User: The target is a STAS/SEC14 domain-containing protein from Thiodiazotropha, possibly just one domain of it.

Target: MKYEESVDDSRGIIFVKTTGPLLRDELGPAAAATRAKAKELNYVLLFDFSESDNYLSLVDAVNWFKDYYDPVDTSLKHIRSAHLVGEQTEDFFQFVETAWLNRGGYVKVFRDEQSALEWLLGKP

Starting antibody Fv: VH: QVQLVQSGGEVKKPGASVKVSCKASGYTSTVPQISWVRQAPGQGLEWMGWINLRRGATNYEQKFQGRVTMTTDTSTGTAYMELRSLTSDDTAVYYCARLRLPVKPRSPSYETDVWGQGTTVTVSS VL: DIQLTQSPDSLAVSLGERATINCKSSQSLYIEDIDKSFLAWYQQKPGQPPKLLIYWASTRASGVPDRFSGSGSGTDFTLTISSLQAEDVAVYYCQQSIPYPVTFGGGTKVDIK

Structure prediction before any mutation:
């Protein structure tokens, strides 16, 4: 997995682009660290998974929340995170979106970058 | 609609290899992650792995790691499964399938699998 | 890996009577976030590929007759054919795909008594 992070301070966005296989032991910690950075900066997130292949199961996602989600940390409720998906990653990240929604989180799946940016920077 | 059409049956000797094709046809932007599933005579179904037809990424079941190679020809929309070092235990019908994992209660196309017709491979001395 | 154990291995049922097939998973297939158990049922007739009947333990796939129903949650699941028809003679498999590898039950052969 290649995990490329960049920061746009002018708009308050952290961008992540992944390529190659999405593997639990690589993506899990990296995504958690990027979310912690967004919390520190009070920035929104755009994760681009559209060029990756999904090797993650629903059980991997459930375990990620067990390992990294703190239900008493209210910061998760105001950090907007857009997940840009392709055909290989859409089903998995639709589950992740549902899991975040159930926890009061602001995570949404998109097929195109422009729609994701509009949502991140404005009202839906 | 997506259809999966497989190559014809084959008879092989122990120690040989077999390469089965699976052509995806129909329209259009449907993602062709193709699983291979085999079934020995009178036995159950055994998942072998999947291949992404666009990128060629693969995920093999551990039992077949080292003996199976899945490839793709993106120009024809064809997946291939090659199984090497055949024994009589590899005698089976080999299916390609587009398996879905529905996580929303909405689209009928997300609720429907597509299976090839199967390819019988017989390994006999 | 998740093991799926089906029972019985074979079943003979008179036309019009109820057939009941059980599947037990070695681990829970329940996903709380969706409130669904991720167990599927397939029908396979001789010389044909498997056909999806049920997903999410109890949801019929498109075009599947009402006589097929699934029930159960977590680790214990049941496929019921409420009134067996001649065309229902087949082998039935349960299946899961959360996590990899994808695994199937050993199958239950249903015949007419």
């Amino acid at each position: 997995m290649k995990y490329e992070e960049s920061v746009d301070d002018s708009r308050g966005i952290i961008f992540v682009k992944t390529t190659g296989p999405l593997l639990r032991d690589e993506l899990g910690p990296a995504a958690a660290a990027t979310r912690a950075k967004a919390k520190e900066l009070n920035y929104v997130l755009l994760f681009d998974f559209s060029e990756s292949d999904n090797y993650l199961s629903l059980v991997d996602a459930v375990n990620w929340f067990k390992d990294y989600y703190d239900p008493v940390d209210t910061s998760l409720k105001h950090i907007r995170s857009a997940h840009l998906v392709g055909e290989q990653t859409e089903d998995f990240f639709q589950f992740v979106e549902t899991a975040w929604l159930n926890r009061g989180g602001y995570v949404k799946v998109f097929r195109d970058e422009q729609s994701a940016l509009e949502w991140l920077l404005g009202k839906p | 609609q997506v259809q999966l059409v497989q190559s014809g049956g084959e008879v092989k000797k122990p120690g040989a290899s077999v390469k089965v094709s699976c052509k995806a046809s129909g329209y259009t932007s449907t993602v062709p992650q193709i699983s291979w599933v085999r079934q020995a005579p009178g036995q159950g179904l055994e998942w072998m792995g999947w291949i992404n037809l666009r990128r060629g990424a693969t995920n093999y079941e551990q039992k077949f790691q080292g003996r199976v190679t899945m490839t793709t020809d993106t120009s024809t929309g064809t997946a291939y499964m090659e199984l090497r070092s055949l024994t009589s235990d590899d005698t089976a019908v080999y299916y390609c399938a587009r398996l879905r994992l529905p996580v929303k209660p909405r689209s009928p196309s997300y609720e429907t699998d597509v299976w090839g017709q199967g390819t019988t491979v017989t390994v006999s001395s | 890996d998740i093991q799926l154990t089906q029972s019985p291995d074979s079943l003979a049922v008179s036309l019009g009577e109820r057939a009941t097939i059980n599947c037990k998973s070695s681990q829970s297939l329940y996903i709380e976030d969706i409130d669904k158990s991720f167990l599927a049922w397939y029908q396979q007739k001789p010389g044909q590929p498997p056909k999806l009947l049920i997903y999410w333990a109890s949801t019929r796939a498109s075009g599947v007759p009402d006589r097929f129903s699934g029930s159960g949650s977590g680790t214990d699941f049941t496929l019921t054919i409420s009134s067996l028809q001649a065309e229902d003679v087949a082998v039935y498999y349960c299946q899961q795909s959360i996590p990899y590898p994808v695994t199937f039950g050993g199958g239950t052969k249903v015949d007419i008594k």

Where is the site?

Expert: Numbering each chain sequentially, it spans target loops around Asp53, Tyr55 and Gln88, and helices bearing Leu58, Val59, Phe95 and Arg103. All structures and binding effects here are predicted, not measured.

User: Heavy-chain Ser29 grazes target Glu87, and Ala57 rests against target Asp53. Is the Ser29→Phe + Ala57→Lys candidate a weaker or stronger partner?

Expert: Far weaker, it appears, with no reliable pose predicted. Either larger side chain might crowd the target.

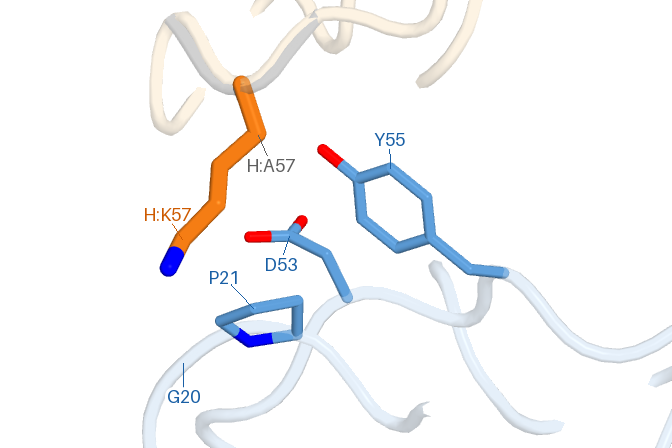
Heavy-chain Ala57→Lys near target Asp53 and Tyr55, with the old side chain gray, the new orange and the target blue. Only one of the repeated predictions is pictured each time, with dashes for its possible hydrogen bonds; the text goes by what most predictions agree on, which may be fewer bonds.

User: Light-chain Phe38 touches target Leu58. Would Phe38→Lys bind less well than the parent sequence?

Expert: Yes, much less well, the prediction says, and no convincing complex emerges. A charge probably makes a poor cover for hydrophobic leucine.

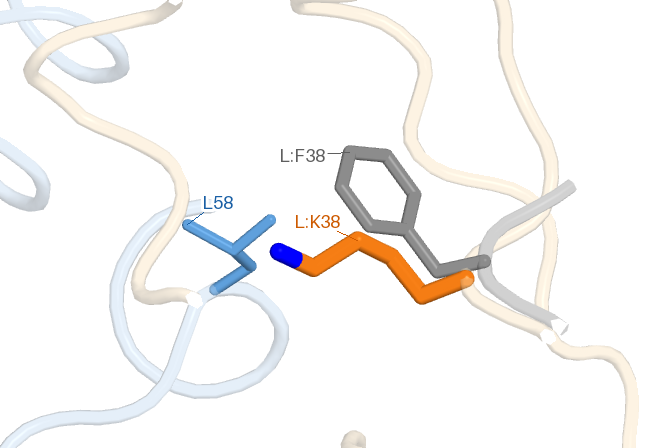
Light-chain Phe38→Lys beside target Leu58.

User: Light-chain Ile34 lies against target Phe95. What's the verdict on Ile34→Leu?

Expert: Favourable: predicted binding improves, and this becomes the parent sequence. Leucine also reaches target Thr98, though light-chain Ile31 loses target Val62. Branching farther from the backbone may fit this helix better.

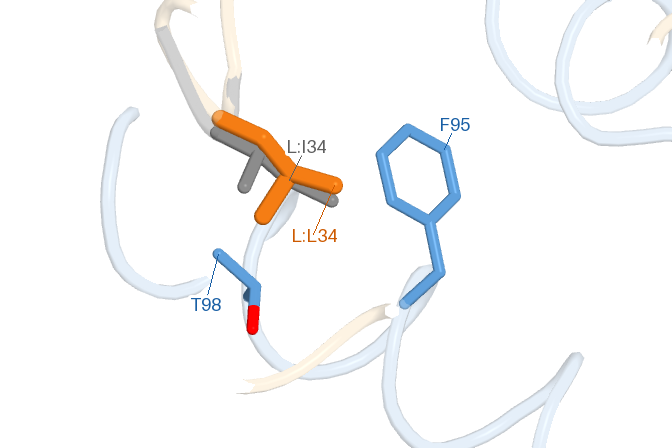
Light-chain Ile34→Leu with target Phe95 and Thr98.

User: Rate light-chain Leu34→Phe, at that Phe95 and Thr98 contact: helps, hurts, or neutral?

Expert: Hurts, as modelled. Both contacts persist, but heavy-chain Gln33 loses a hydrogen bond to target Gln88, and heavy-chain Lys104 leaves target Gln94. The ring may be too bulky.

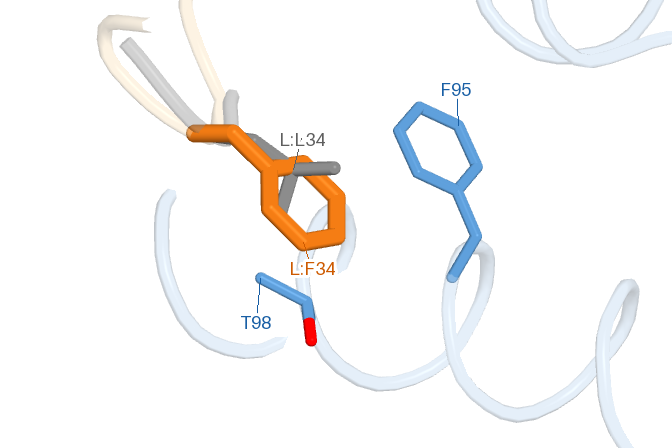
Light-chain Leu34→Phe with target Phe95 and Thr98.

User: Heavy-chain Val103 meets target Leu58, Asp91 and Phe95; light-chain Leu34 meets Phe95 and Thr98. What does Val103→Met + Leu34→Ile do to affinity?

Expert: Lowers it sharply, by prediction. Methionine adds target Gln94, but isoleucine gives up Thr98. The earlier gain is undone, so methionine's share is unclear.

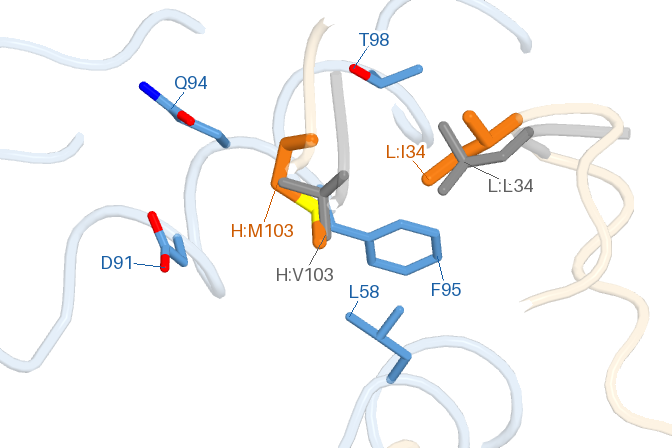
Heavy-chain Val103→Met + light-chain Leu34→Ile among target Leu58, Asp91, Gln94, Phe95 and Thr98.

User: Heavy-chain Val103 has those three contacts, while Ser107 has no lasting ones. Is Val103→Pro + Ser107→Thr weaker or stronger?

Expert: Weaker in the model. The pose shifts, and neither new residue holds the target. Proline may reshape CDR-H3, though its effect isn't isolated.

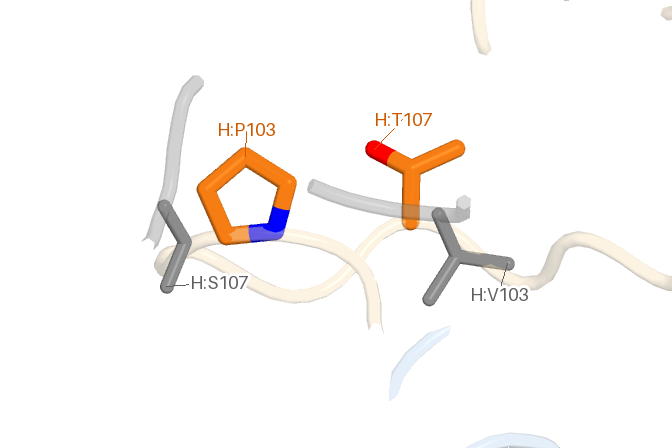
Heavy-chain Val103→Pro + Ser107→Thr, with no target residue close enough to show.

User: Heavy-chain Thr58 hydrogen-bonds through its backbone to target Tyr55, which heavy-chain Asn59 also touches. Would Thr58→Trp + Asn59→Val bind less well?

Expert: Yes, far less well, it's predicted. Valine keeps its contact, but tryptophan only brushes Tyr55. The lost backbone bond may contribute.

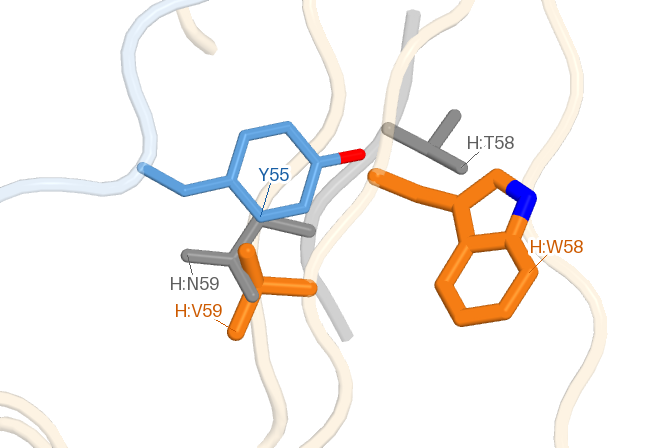
Heavy-chain Thr58→Trp + Asn59→Val around target Tyr55.

User: Light-chain Ile98 sits against target Leu58 and Val59. What's the verdict on Ile98→Arg?

Expert: Unfavourable, with much weaker predicted binding and no dependable pose. This hydrophobic patch seems again to resist a positive charge.

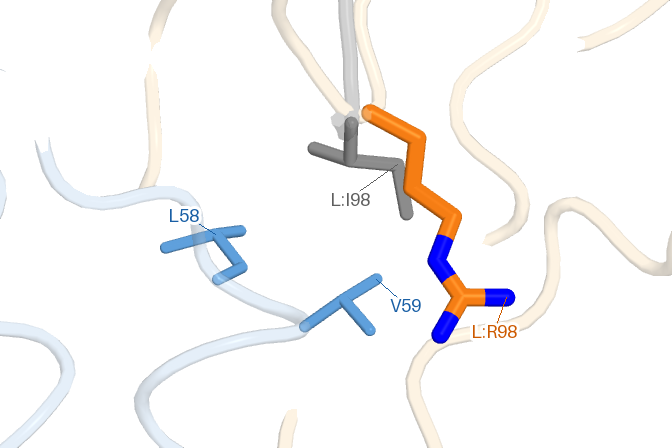
Light-chain Ile98→Arg beside target Leu58 and Val59.

User: Light-chain Asp33 touches target Phe95 and Ala99, hydrogen-bonds to Asn102 and forms a salt bridge with Arg103. Light-chain Leu34 covers Phe95 and Thr98. How does Asp33→Glu + Leu34→Val rate?

Expert: It hurts predicted binding greatly. Longer glutamate keeps the salt bridge but loses the side-chain bond to Asn102, and shorter valine misses Thr98. Either could be responsible.

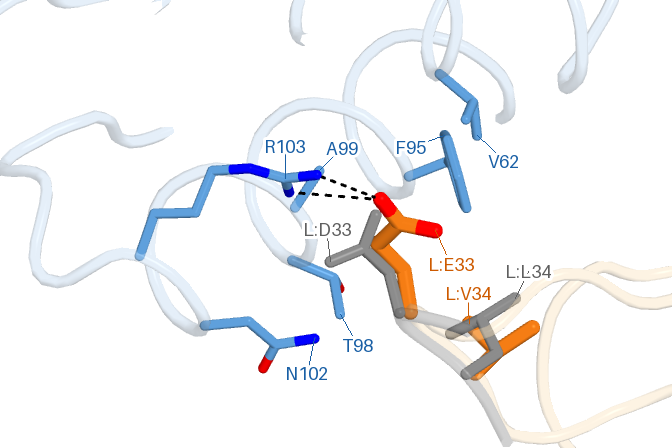
Light-chain Asp33→Glu + Leu34→Val near target Phe95, Thr98, Asn102 and Arg103.

User: Heavy-chain Tyr110 makes no steady target contact. What does Tyr110→Arg do to affinity?

Expert: Nothing meaningful; computed affinity holds steady. Arginine also stays clear of the target, which probably explains the tolerance. The parent sequence stays.

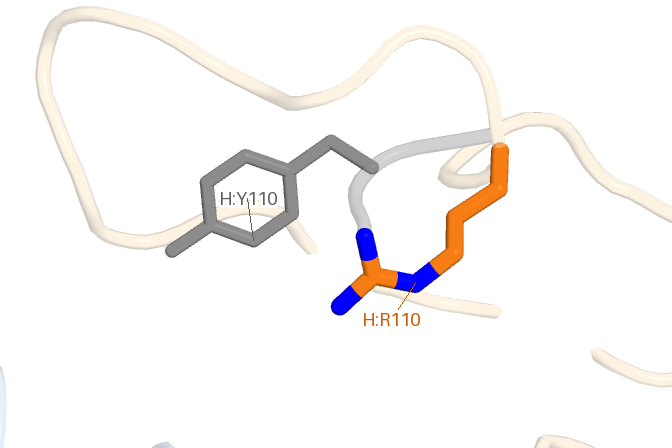
Heavy-chain Tyr110→Arg, with no target residue within drawing range.

User: Take that same heavy-chain tyrosine and light-chain Asp33, partner of target Asn102 and Arg103. Is Tyr110→Ser + Asp33→Ser weaker or stronger?

Expert: Far weaker, it appears, with no trustworthy pose predicted. Losing aspartate's charge is the likelier cause, since position 110 tolerates arginine, but this remains an inference.

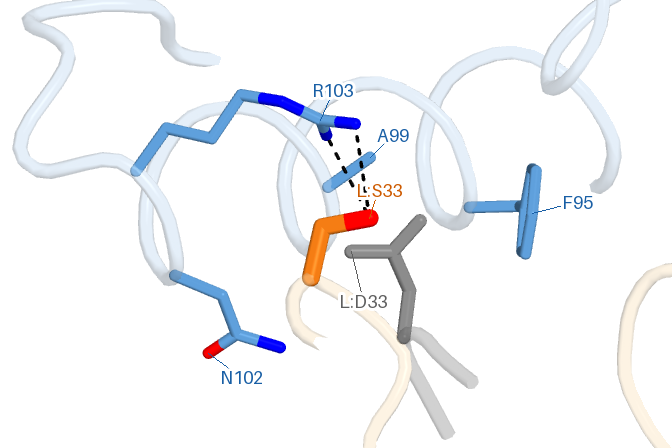
Light-chain Asp33→Ser near target Phe95, Ala99, Asn102 and Arg103.

User: Neither heavy-chain Arg106 nor Tyr110 consistently touches the target. Would Arg106→Tyr + Tyr110→Glu bind less well?

Expert: No, it's expected to bind better, and both substitutions join the parent sequence. Neither new residue engages the target, so contacts don't explain the gain.

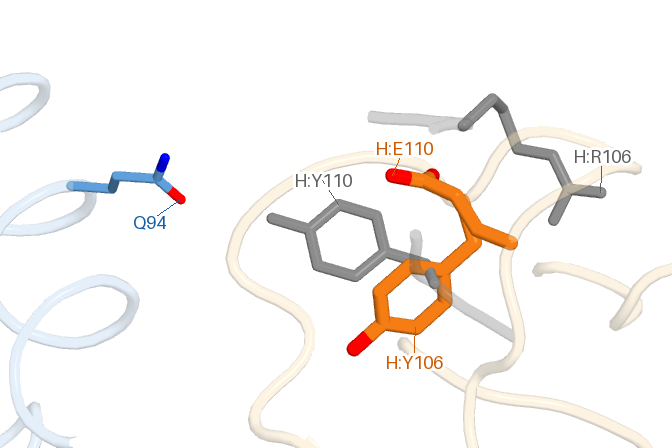
Heavy-chain Arg106→Tyr + Tyr110→Glu, shown with target Gln94.

User: Heavy-chain Asn52 hydrogen-bonds to target Asp53 and touches Gln88; light-chain Pro99 skims target Ser57. What's the verdict on Asn52→Trp + Pro99→Gln?

Expert: Favourable: modelled binding improves, and both are carried forward. Tryptophan lies against Asp53 and Gln88 and hydrogen-bonds to target Asn54's backbone. Glutamine reaches target Val59, while light-chain Ile98 trades packing against target Leu58 for backbone bonds to Ser57 and Leu58. Removing proline may free that loop, but neither substitution earns sole credit.

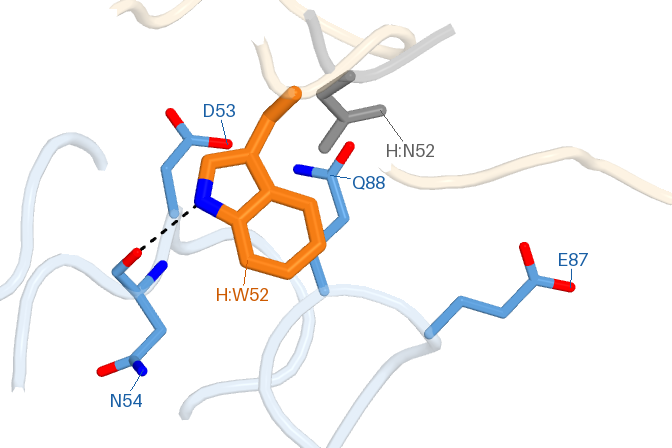
Heavy-chain Asn52→Trp among target Asp53, Asn54, Glu87 and Gln88.

User: Heavy-chain Ala57 now touches target Asp53 and Tyr55, and light-chain Gln99 touches target Val59. Rate Ala57→Leu + Gln99→Tyr.

Expert: Hurts considerably, by prediction. Both keep their contacts, but heavy-chain Trp52 loses Asp53 and its Asn54 bond. Leucine may crowd it, though tyrosine could also contribute.

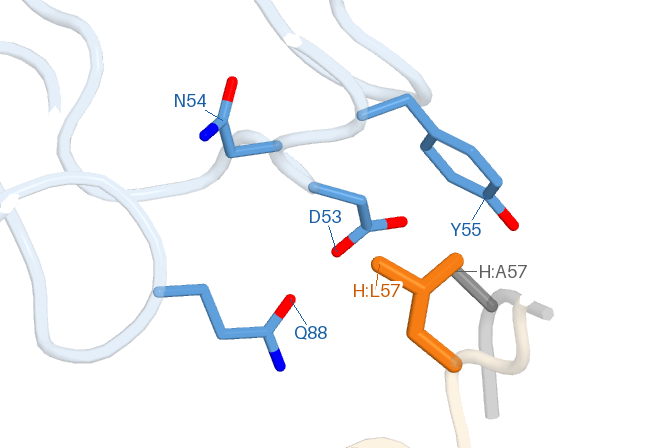
Heavy-chain Ala57→Leu near target Asp53, Asn54, Tyr55 and Gln88.

User: Heavy-chain Thr58 has its backbone bond to target Tyr55. What does Thr58→Ile do to affinity?

Expert: Lowers it, in the model. The bond survives, so contacts offer no explanation. A small polar side chain may suit this spot.

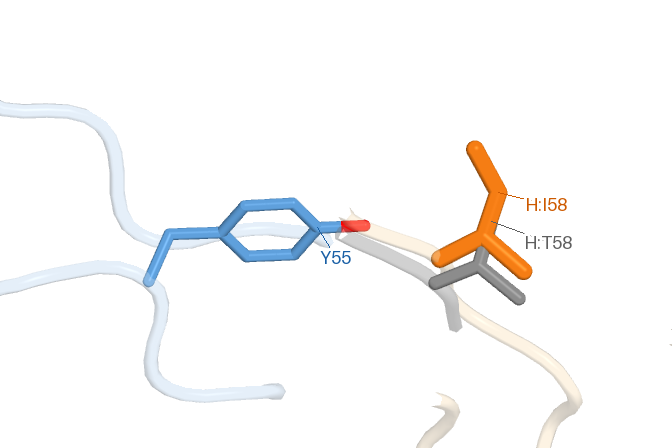
Heavy-chain Thr58→Ile beside target Tyr55.

User: Heavy-chain Trp52 contacts target Asp53, Asn54 and Gln88; heavy-chain Arg54 also touches Gln88. Is Trp52→Asn + Arg54→Lys weaker or stronger?

Expert: Apparently neither, by prediction, so the parent sequence stays. Lysine makes no lasting contact, but asparagine regains its Asp53 hydrogen bond, and heavy-chain Gln33 bonds to Gln88, perhaps compensating. Tryptophan seems dispensable here.

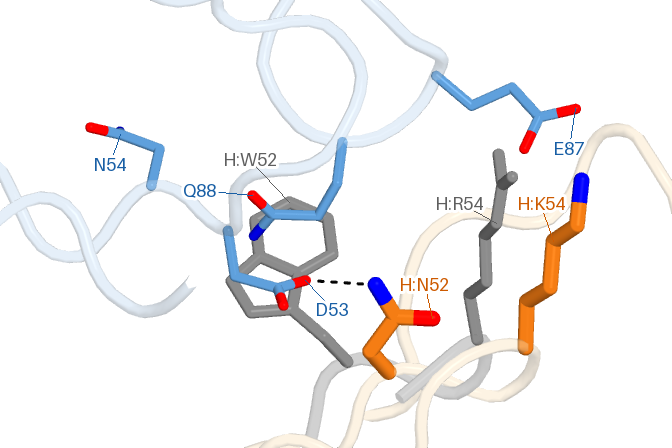
Heavy-chain Trp52→Asn + Arg54→Lys near target Asp53, Asn54, Glu87 and Gln88.

User: Which candidate is best overall?

Expert: The one with heavy-chain Asn52→Trp + Arg106→Tyr + Tyr110→Glu and light-chain Ile34→Leu + Pro99→Gln. It is predicted to bind far better than the start, with a confidently modelled interface.

Final sequence: VH: QVQLVQSGGEVKKPGASVKVSCKASGYTSTVPQISWVRQAPGQGLEWMGWIWLRRGATNYEQKFQGRVTMTTDTSTGTAYMELRSLTSDDTAVYYCARLRLPVKPYSPSEETDVWGQGTTVTVSS VL: DIQLTQSPDSLAVSLGERATINCKSSQSLYIEDLDKSFLAWYQQKPGQPPKLLIYWASTRASGVPDRFSGSGSGTDFTLTISSLQAEDVAVYYCQQSIQYPVTFGGGTKVDIK

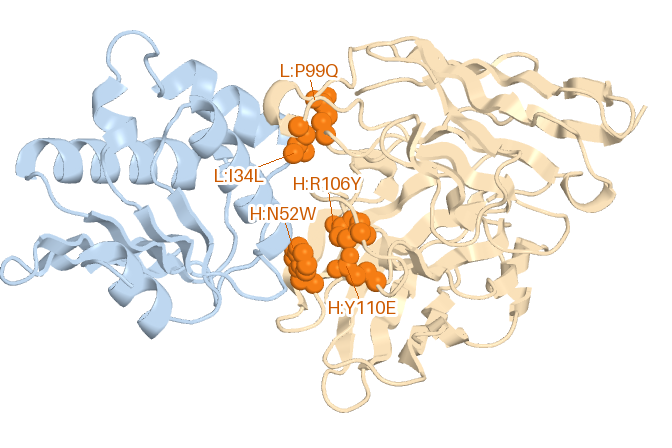
The final complex, with the target pale blue, the binder pale orange and substituted side chains as orange spheres.

User: What does this target want from a binder?

Expert: The predictions favour hydrophobic cover for target Leu58, Val59 and Phe95, supplied by light-chain Phe38, Ile98 and Leu34. Leucine beats both isoleucine and phenylalanine at 34. Light-chain Asp33 provides a short acidic partner for target Asn102 and Arg103, and Gln99 adds contact with Val59.

On the heavy chain, they favour keeping Arg55 paired with target Asp53, and Trp50, small Ala57, Thr58 and Asn59 around target Tyr55. Position 52 accommodates tryptophan or asparagine. Tyr106 with Glu110 is favoured despite making no steady contact.

Avoid positive charges at light-chain 38 and 98, and isoleucine at heavy-chain 58. Be wary of enlarging heavy-chain Ala57 or replacing heavy-chain Val103 or light-chain Asp33, although that evidence comes only from paired substitutions.